Client: My target is human nucleoredoxin-like protein 2 (NXNL2): MVDILGERHLVTCKGATVEAEAALQNKVVALYFAAARCAPSRDFTPLLCDFYTALVAEARRPAPFEVVFVSADGSSQEMLDFMRELHGAWLALPFHDPYRHELRKRYNVTAIPKLVIVKQNGEVITNKGRKQIRERGLACFQDWVEAADIFQNFSV

The starting antibody Fv is: VH: QVQLVQSGAEVKKPGSSVKVSCKASGYIFSSTAIHWVRQAPGQGLEWMGYILPVEGEADYNQRFKGRVTITADESTSTAYMELSSLRSEDTAVYYCARDSQTYMMAFDIWGQGTLVTVSS VL: DIVMTQTPLSLSVTPGQPASISCRSSQSLLYYDGETYLHWYLQKPGQSPQLLIYEVSNRFSGVPDRFSGSGSGTDFTLKISRVEAEDVGVYYCMQSTHWPVTFGQGTKLEIK

Where does it sit?

Consultant: VH lies against the target's T110 to I112 loop, with acidic side chains facing R104 and K105 on a nearby helix. VL meets the stretch from V124 to K128. Numbering is sequential along each chain; antibody residues carry VH or VL, and the rest are the target's. All structures and outcomes here are computed, and none has been checked by experiment.

Client: What does VH D59->W do?

Consultant: Predicted affinity decreases sharply. The aspartate, in CDR-H2, forms salt bridges with R104 and K105, while the tryptophan variant cannot be placed reliably on the target. A bulky neutral ring probably suits this basic patch poorly.

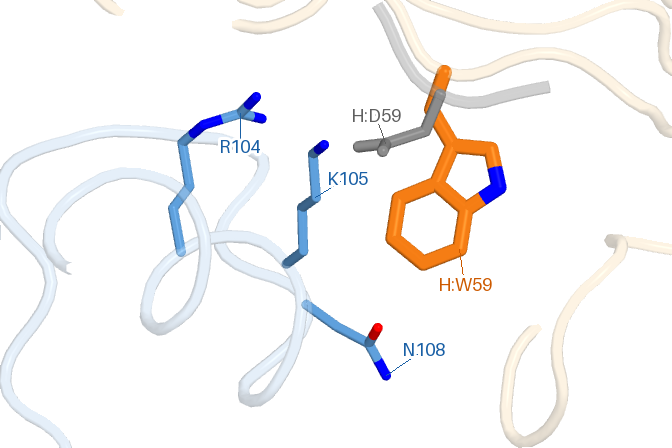
VH D59->W is shown by R104, K105 and N108, with the old side chain gray, the new one orange and target residues blue. Only one of the repeated predictions is pictured each time, with dashes for its possible hydrogen bonds; the discussion ignores those that don't recur across predictions.

Client: And VH D99->H, in CDR-H3?

Consultant: It is a far poorer predicted binder. The aspartate rests against T110 and hydrogen-bonds to it; with histidine, no trustworthy complex emerges. The spot may need a compact hydrogen-bond acceptor.

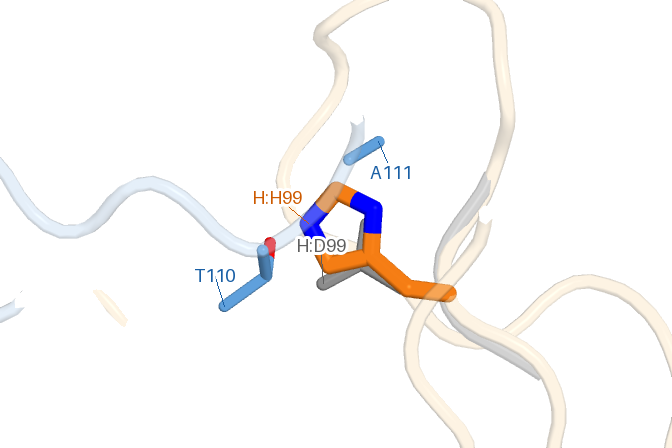
VH D99->H is shown with T110 and A111.

Client: How about VH A33->T, in CDR-H1?

Consultant: That is computed to be strongly unfavorable, so the start remains the incumbent. Alanine fits against T110, and their backbones share a hydrogen bond. The threonine variant has no dependable binding geometry, so I can only infer that its branched side chain crowds this close approach.

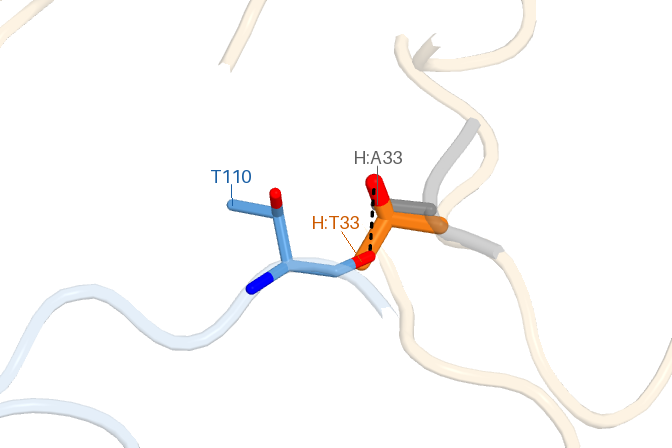
VH A33->T appears beside T110.

Client: What happens with VH M105->W?

Consultant: Computed binding goes up, and this becomes the incumbent. Methionine at this CDR-H3 position leans on T110. Tryptophan keeps that contact and adds a hydrogen bond to the N108 backbone, while CDR-H2 contacts shift. Its ring NH, a donor that methionine lacks, plausibly helps.

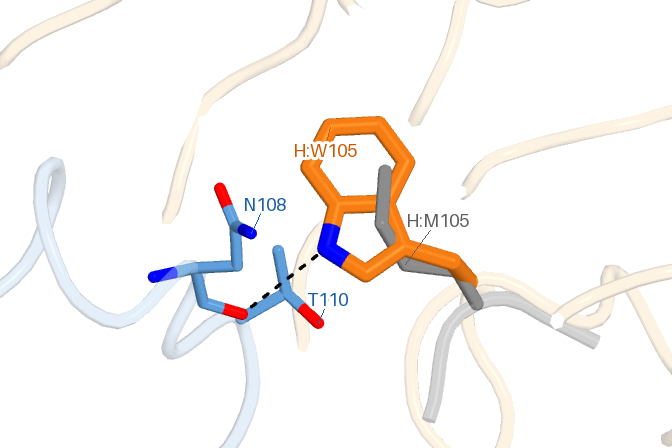
VH M105->W is drawn with N108 and T110.

Client: On that background, what about VL Y32->H?

Consultant: Predicted affinity is essentially unchanged, so tyrosine stays. In CDR-L1 it touches E123 and V124, whereas histidine keeps only E123. VL Y31 picks up V124, VH A58 gains a backbone hydrogen bond to K105, and VL D33 loses its bond to N127. These shifts may cancel.

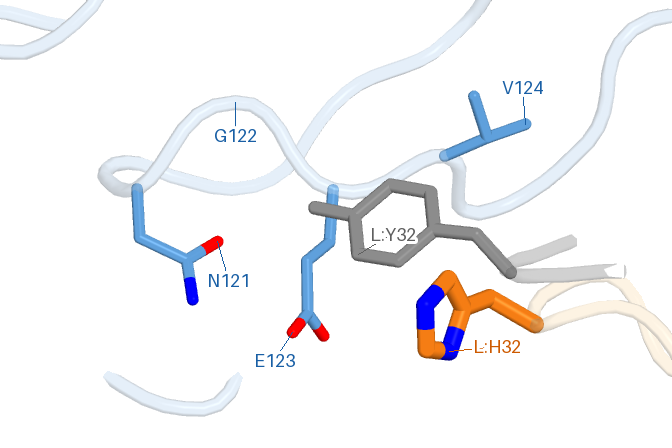
VL Y32->H is shown near N121, G122, E123 and V124.

Client: And VL V101->W, in CDR-L3?

Consultant: It outperforms the incumbent by a wide margin in silico and is carried forward. Neither side chain makes a lasting target contact. Elsewhere, VH L52 returns to T110, VH V54 returns to A72 and VH D59 regains its R104 salt bridge, though other contacts lapse. The larger ring might brace the VH loops, but the contacts do not clearly explain the gain.

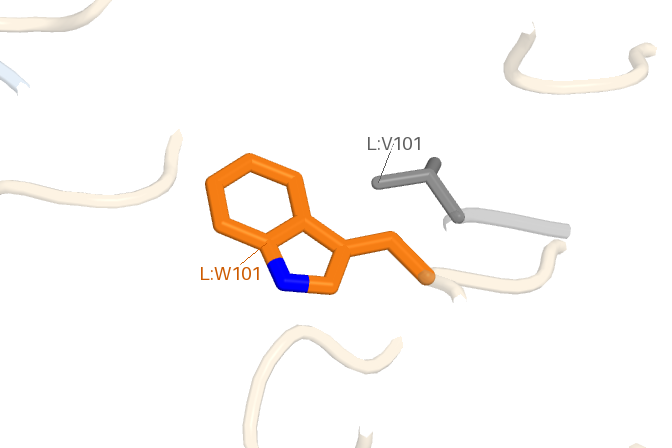
VL V101->W is shown with no target residue close enough to draw.

Client: What comes of pairing VH T32->Y/T102->E?

Consultant: Computed binding holds level, and neither change is kept. VH T32 only grazes T110 and A111, while tyrosine settles against A111. VH T102 has no persistent partner, while glutamate forms a salt bridge with R130 and a backbone hydrogen bond to K114. Why these additions bring no benefit is unclear; the cost of stripping water from charged groups may offset them.

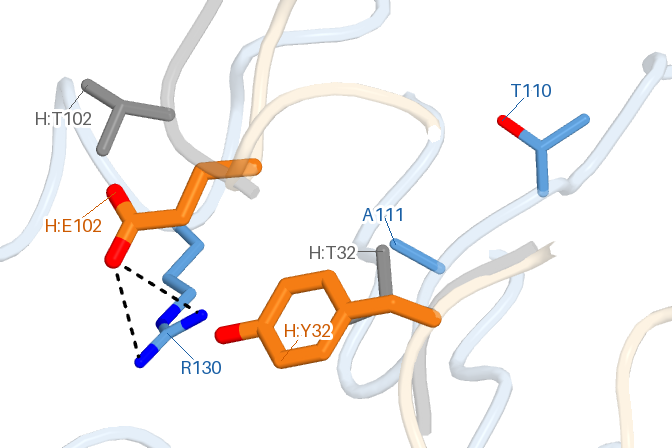
VH T32->Y/T102->E appears with T110, A111 and R130.

Client: How does VH T32->H/D59->E fare?

Consultant: It is computed to be about neutral, leaving the incumbent in place. Histidine skims T110 and A111 much as threonine does. Glutamate moves the salt bridge from R104 to K105. VH Y50 loses its hydrogen bond to R104, while VH Q101 gains bonds to the A111 and P113 backbones. Keeping the negative charge seems to make this change at VH 59 tolerable.

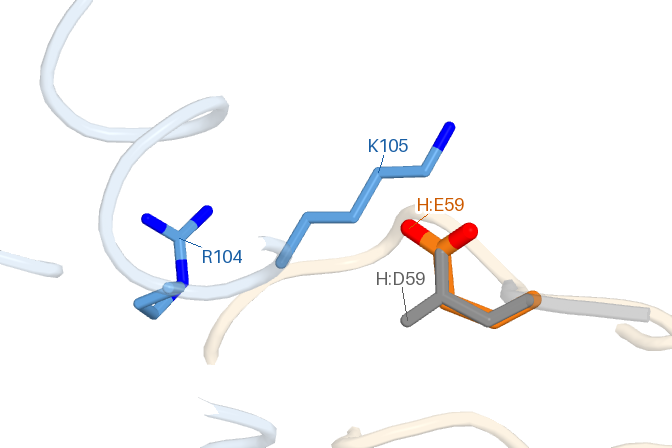
VH D59->E is drawn with R104 and K105.

Client: What about VH Q101->E/M104->D?

Consultant: It is a comparable predicted binder, so the incumbent stands. The glutamine has no stable target contact, and glutamate there makes a backbone hydrogen bond to R130. Aspartate trades methionine's contact with N127 for a salt bridge to K114. Extra acids find basic partners here, apparently without net advantage.

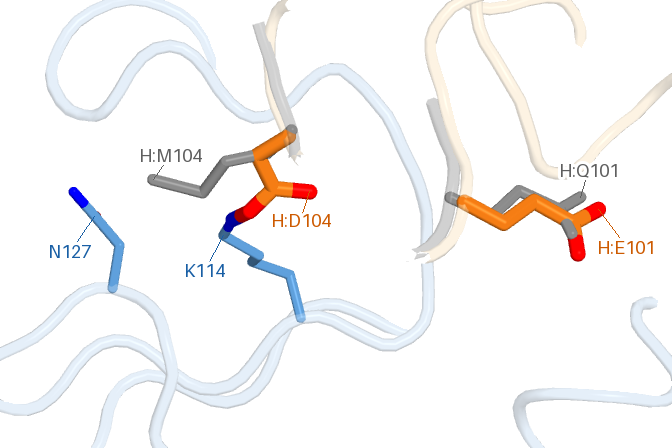
VH Q101->E/M104->D is shown with K114 and N127.

Client: And VH T32->W/D59->E?

Consultant: This step underperforms in silico and is dropped. Tryptophan only brushes P40, T110 and A111. Glutamate again pairs with K105 and also hydrogen-bonds to H101, while VH Y50 and VH E55 lose their bonds to R104 and H101, respectively. The same glutamate is tolerated alongside histidine, which points to tryptophan at VH 32, perhaps because its bulk disturbs neighboring loops.

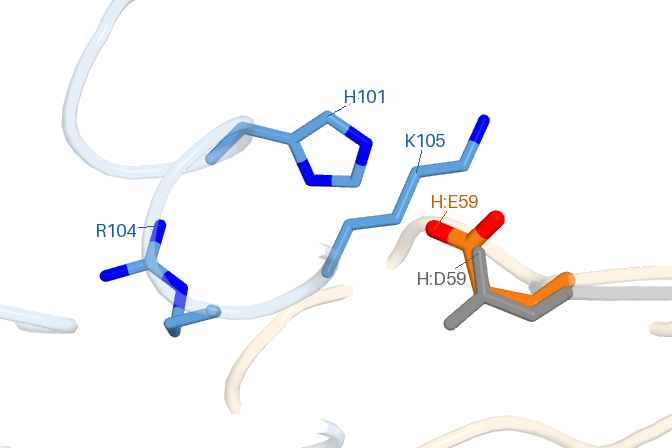
VH D59->E appears with H101, R104 and K105.

Client: What does VH I28->D/E55->W give?

Consultant: Predicted affinity increases greatly, and both changes enter the incumbent. Aspartate keeps isoleucine's contact with P40 and adds a hydrogen bond to the A39 backbone. At VH 55, tryptophan gives up glutamate's salt bridge to R104 but still hydrogen-bonds to H101, and it nestles among F33, V70, S71, A72, R100, H101 and R104. Filling that partly hydrophobic pocket is a likely contributor, although this step cannot separate the two changes.

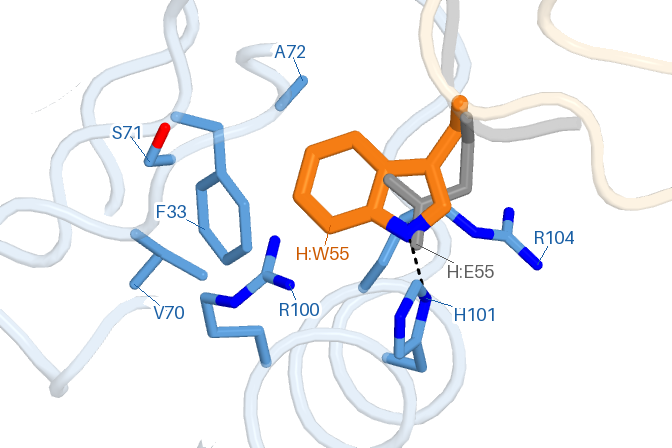
VH E55->W is shown among F33, V70, S71, A72, R100, H101 and R104.

Client: From there, how does VH M104->Y/W105->S do?

Consultant: Computed binding stays about the same, and the pair is not adopted. Serine loses tryptophan's hold on N108 and scarcely reaches T110. Tyrosine lies against K114 and K128, where methionine meets N127 and K128, and VL W101 now touches N108. Those contacts may compensate, so tryptophan at VH 105 appears replaceable in this setting.

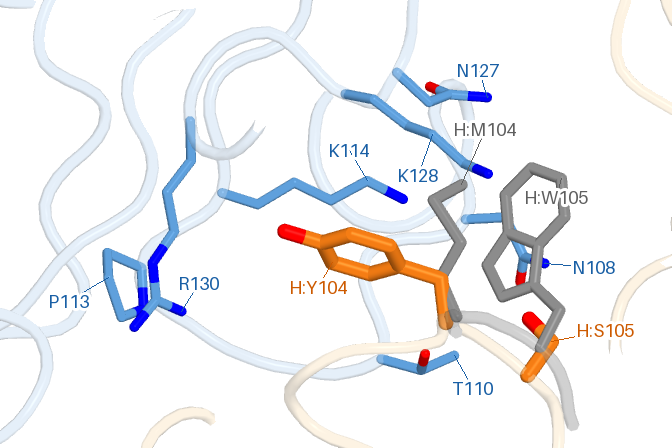
VH M104->Y/W105->S is drawn with target residues including N108, T110, K114, N127 and K128.

Client: And VH D99->L/W105->Y?

Consultant: Computed binding goes down steeply, so the incumbent is retained. Leucine still touches T110 but cannot supply aspartate's hydrogen bond. Tyrosine keeps the bond to the N108 backbone and adds one to K114, yet leaves T110. VL E35 also loses its salt bridge to K128. A weaker grip on T110 would fit the earlier histidine result at VH 99, but either change could contribute.

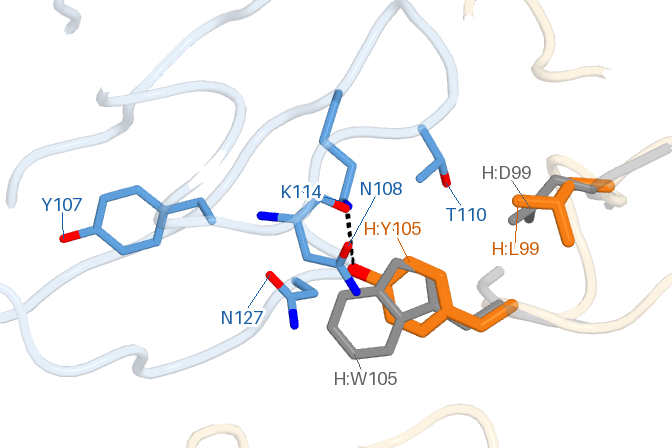
VH D99->L/W105->Y appears with Y107, N108, T110, K114 and N127.

Client: What about VH W55->Q/W105->Q?

Consultant: The pair is computed to be unfavorable and is set aside. Glutamine at VH 55 retains A72, R104 and the H101 hydrogen bond but loses the rest of the pocket, including F33 and V70. At VH 105 it makes only glancing contacts, without the N108 backbone bond. Lost aromatic surface probably matters, though each position's share is unknown.

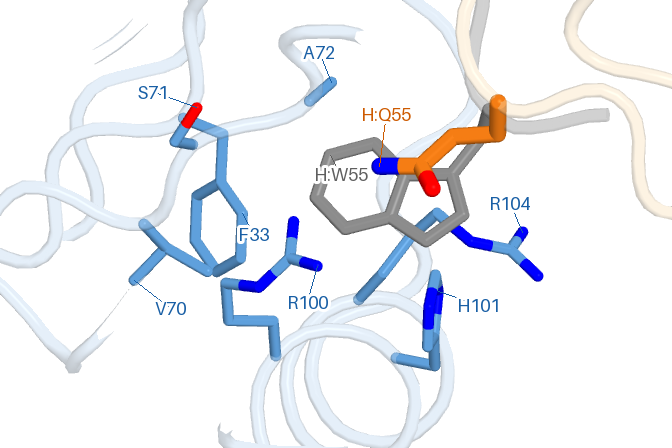
VH W55->Q is shown with F33, V70, S71, A72, R100, H101 and R104.

Client: Which design comes out best overall?

Consultant: The one carrying VH I28->D/E55->W/M105->W and VL V101->W. It is a far better predicted binder than the start, with a confidently modelled interface: VH: QVQLVQSGAEVKKPGSSVKVSCKASGYDFSSTAIHWVRQAPGQGLEWMGYILPVWGEADYNQRFKGRVTITADESTSTAYMELSSLRSEDTAVYYCARDSQTYMWAFDIWGQGTLVTVSS VL: DIVMTQTPLSLSVTPGQPASISCRSSQSLLYYDGETYLHWYLQKPGQSPQLLIYEVSNRFSGVPDRFSGSGSGTDFTLKISRVEAEDVGVYYCMQSTHWPWTFGQGTKLEIK

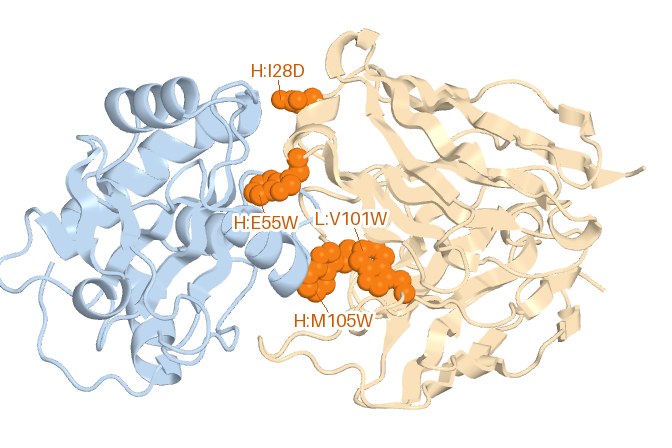
The whole final complex shows the target in pale blue, the binder in pale orange and side chains differing from the start as orange spheres.

Client: So what does this target want from a binder?

Consultant: The predictions favor a close fit along the T110 to I112 loop: backbone hydrogen bonds from VH S31 and VH A33, a small side chain at VH 33, and aspartate at VH 99. Tryptophan at VH 105 improves on methionine, though serine paired with tyrosine at VH 104 does about as well.

They also favor tryptophan at VH 55, in the pocket by F33 and V70, together with aspartate at VH 28 near A39. Tryptophan at VL 101 seems to help indirectly. Around this core, acids meet basic residues: VH D59 with R104, VH E74 with R37, and VL E35 and VL E55 with K128.

The models argue against tryptophan at VH 32 or VH 59, threonine at VH 33, giving up the VH 99 aspartate, and putting glutamine at both VH 55 and VH 105. Variants adding salt bridges from CDR-H3 bring no predicted gain.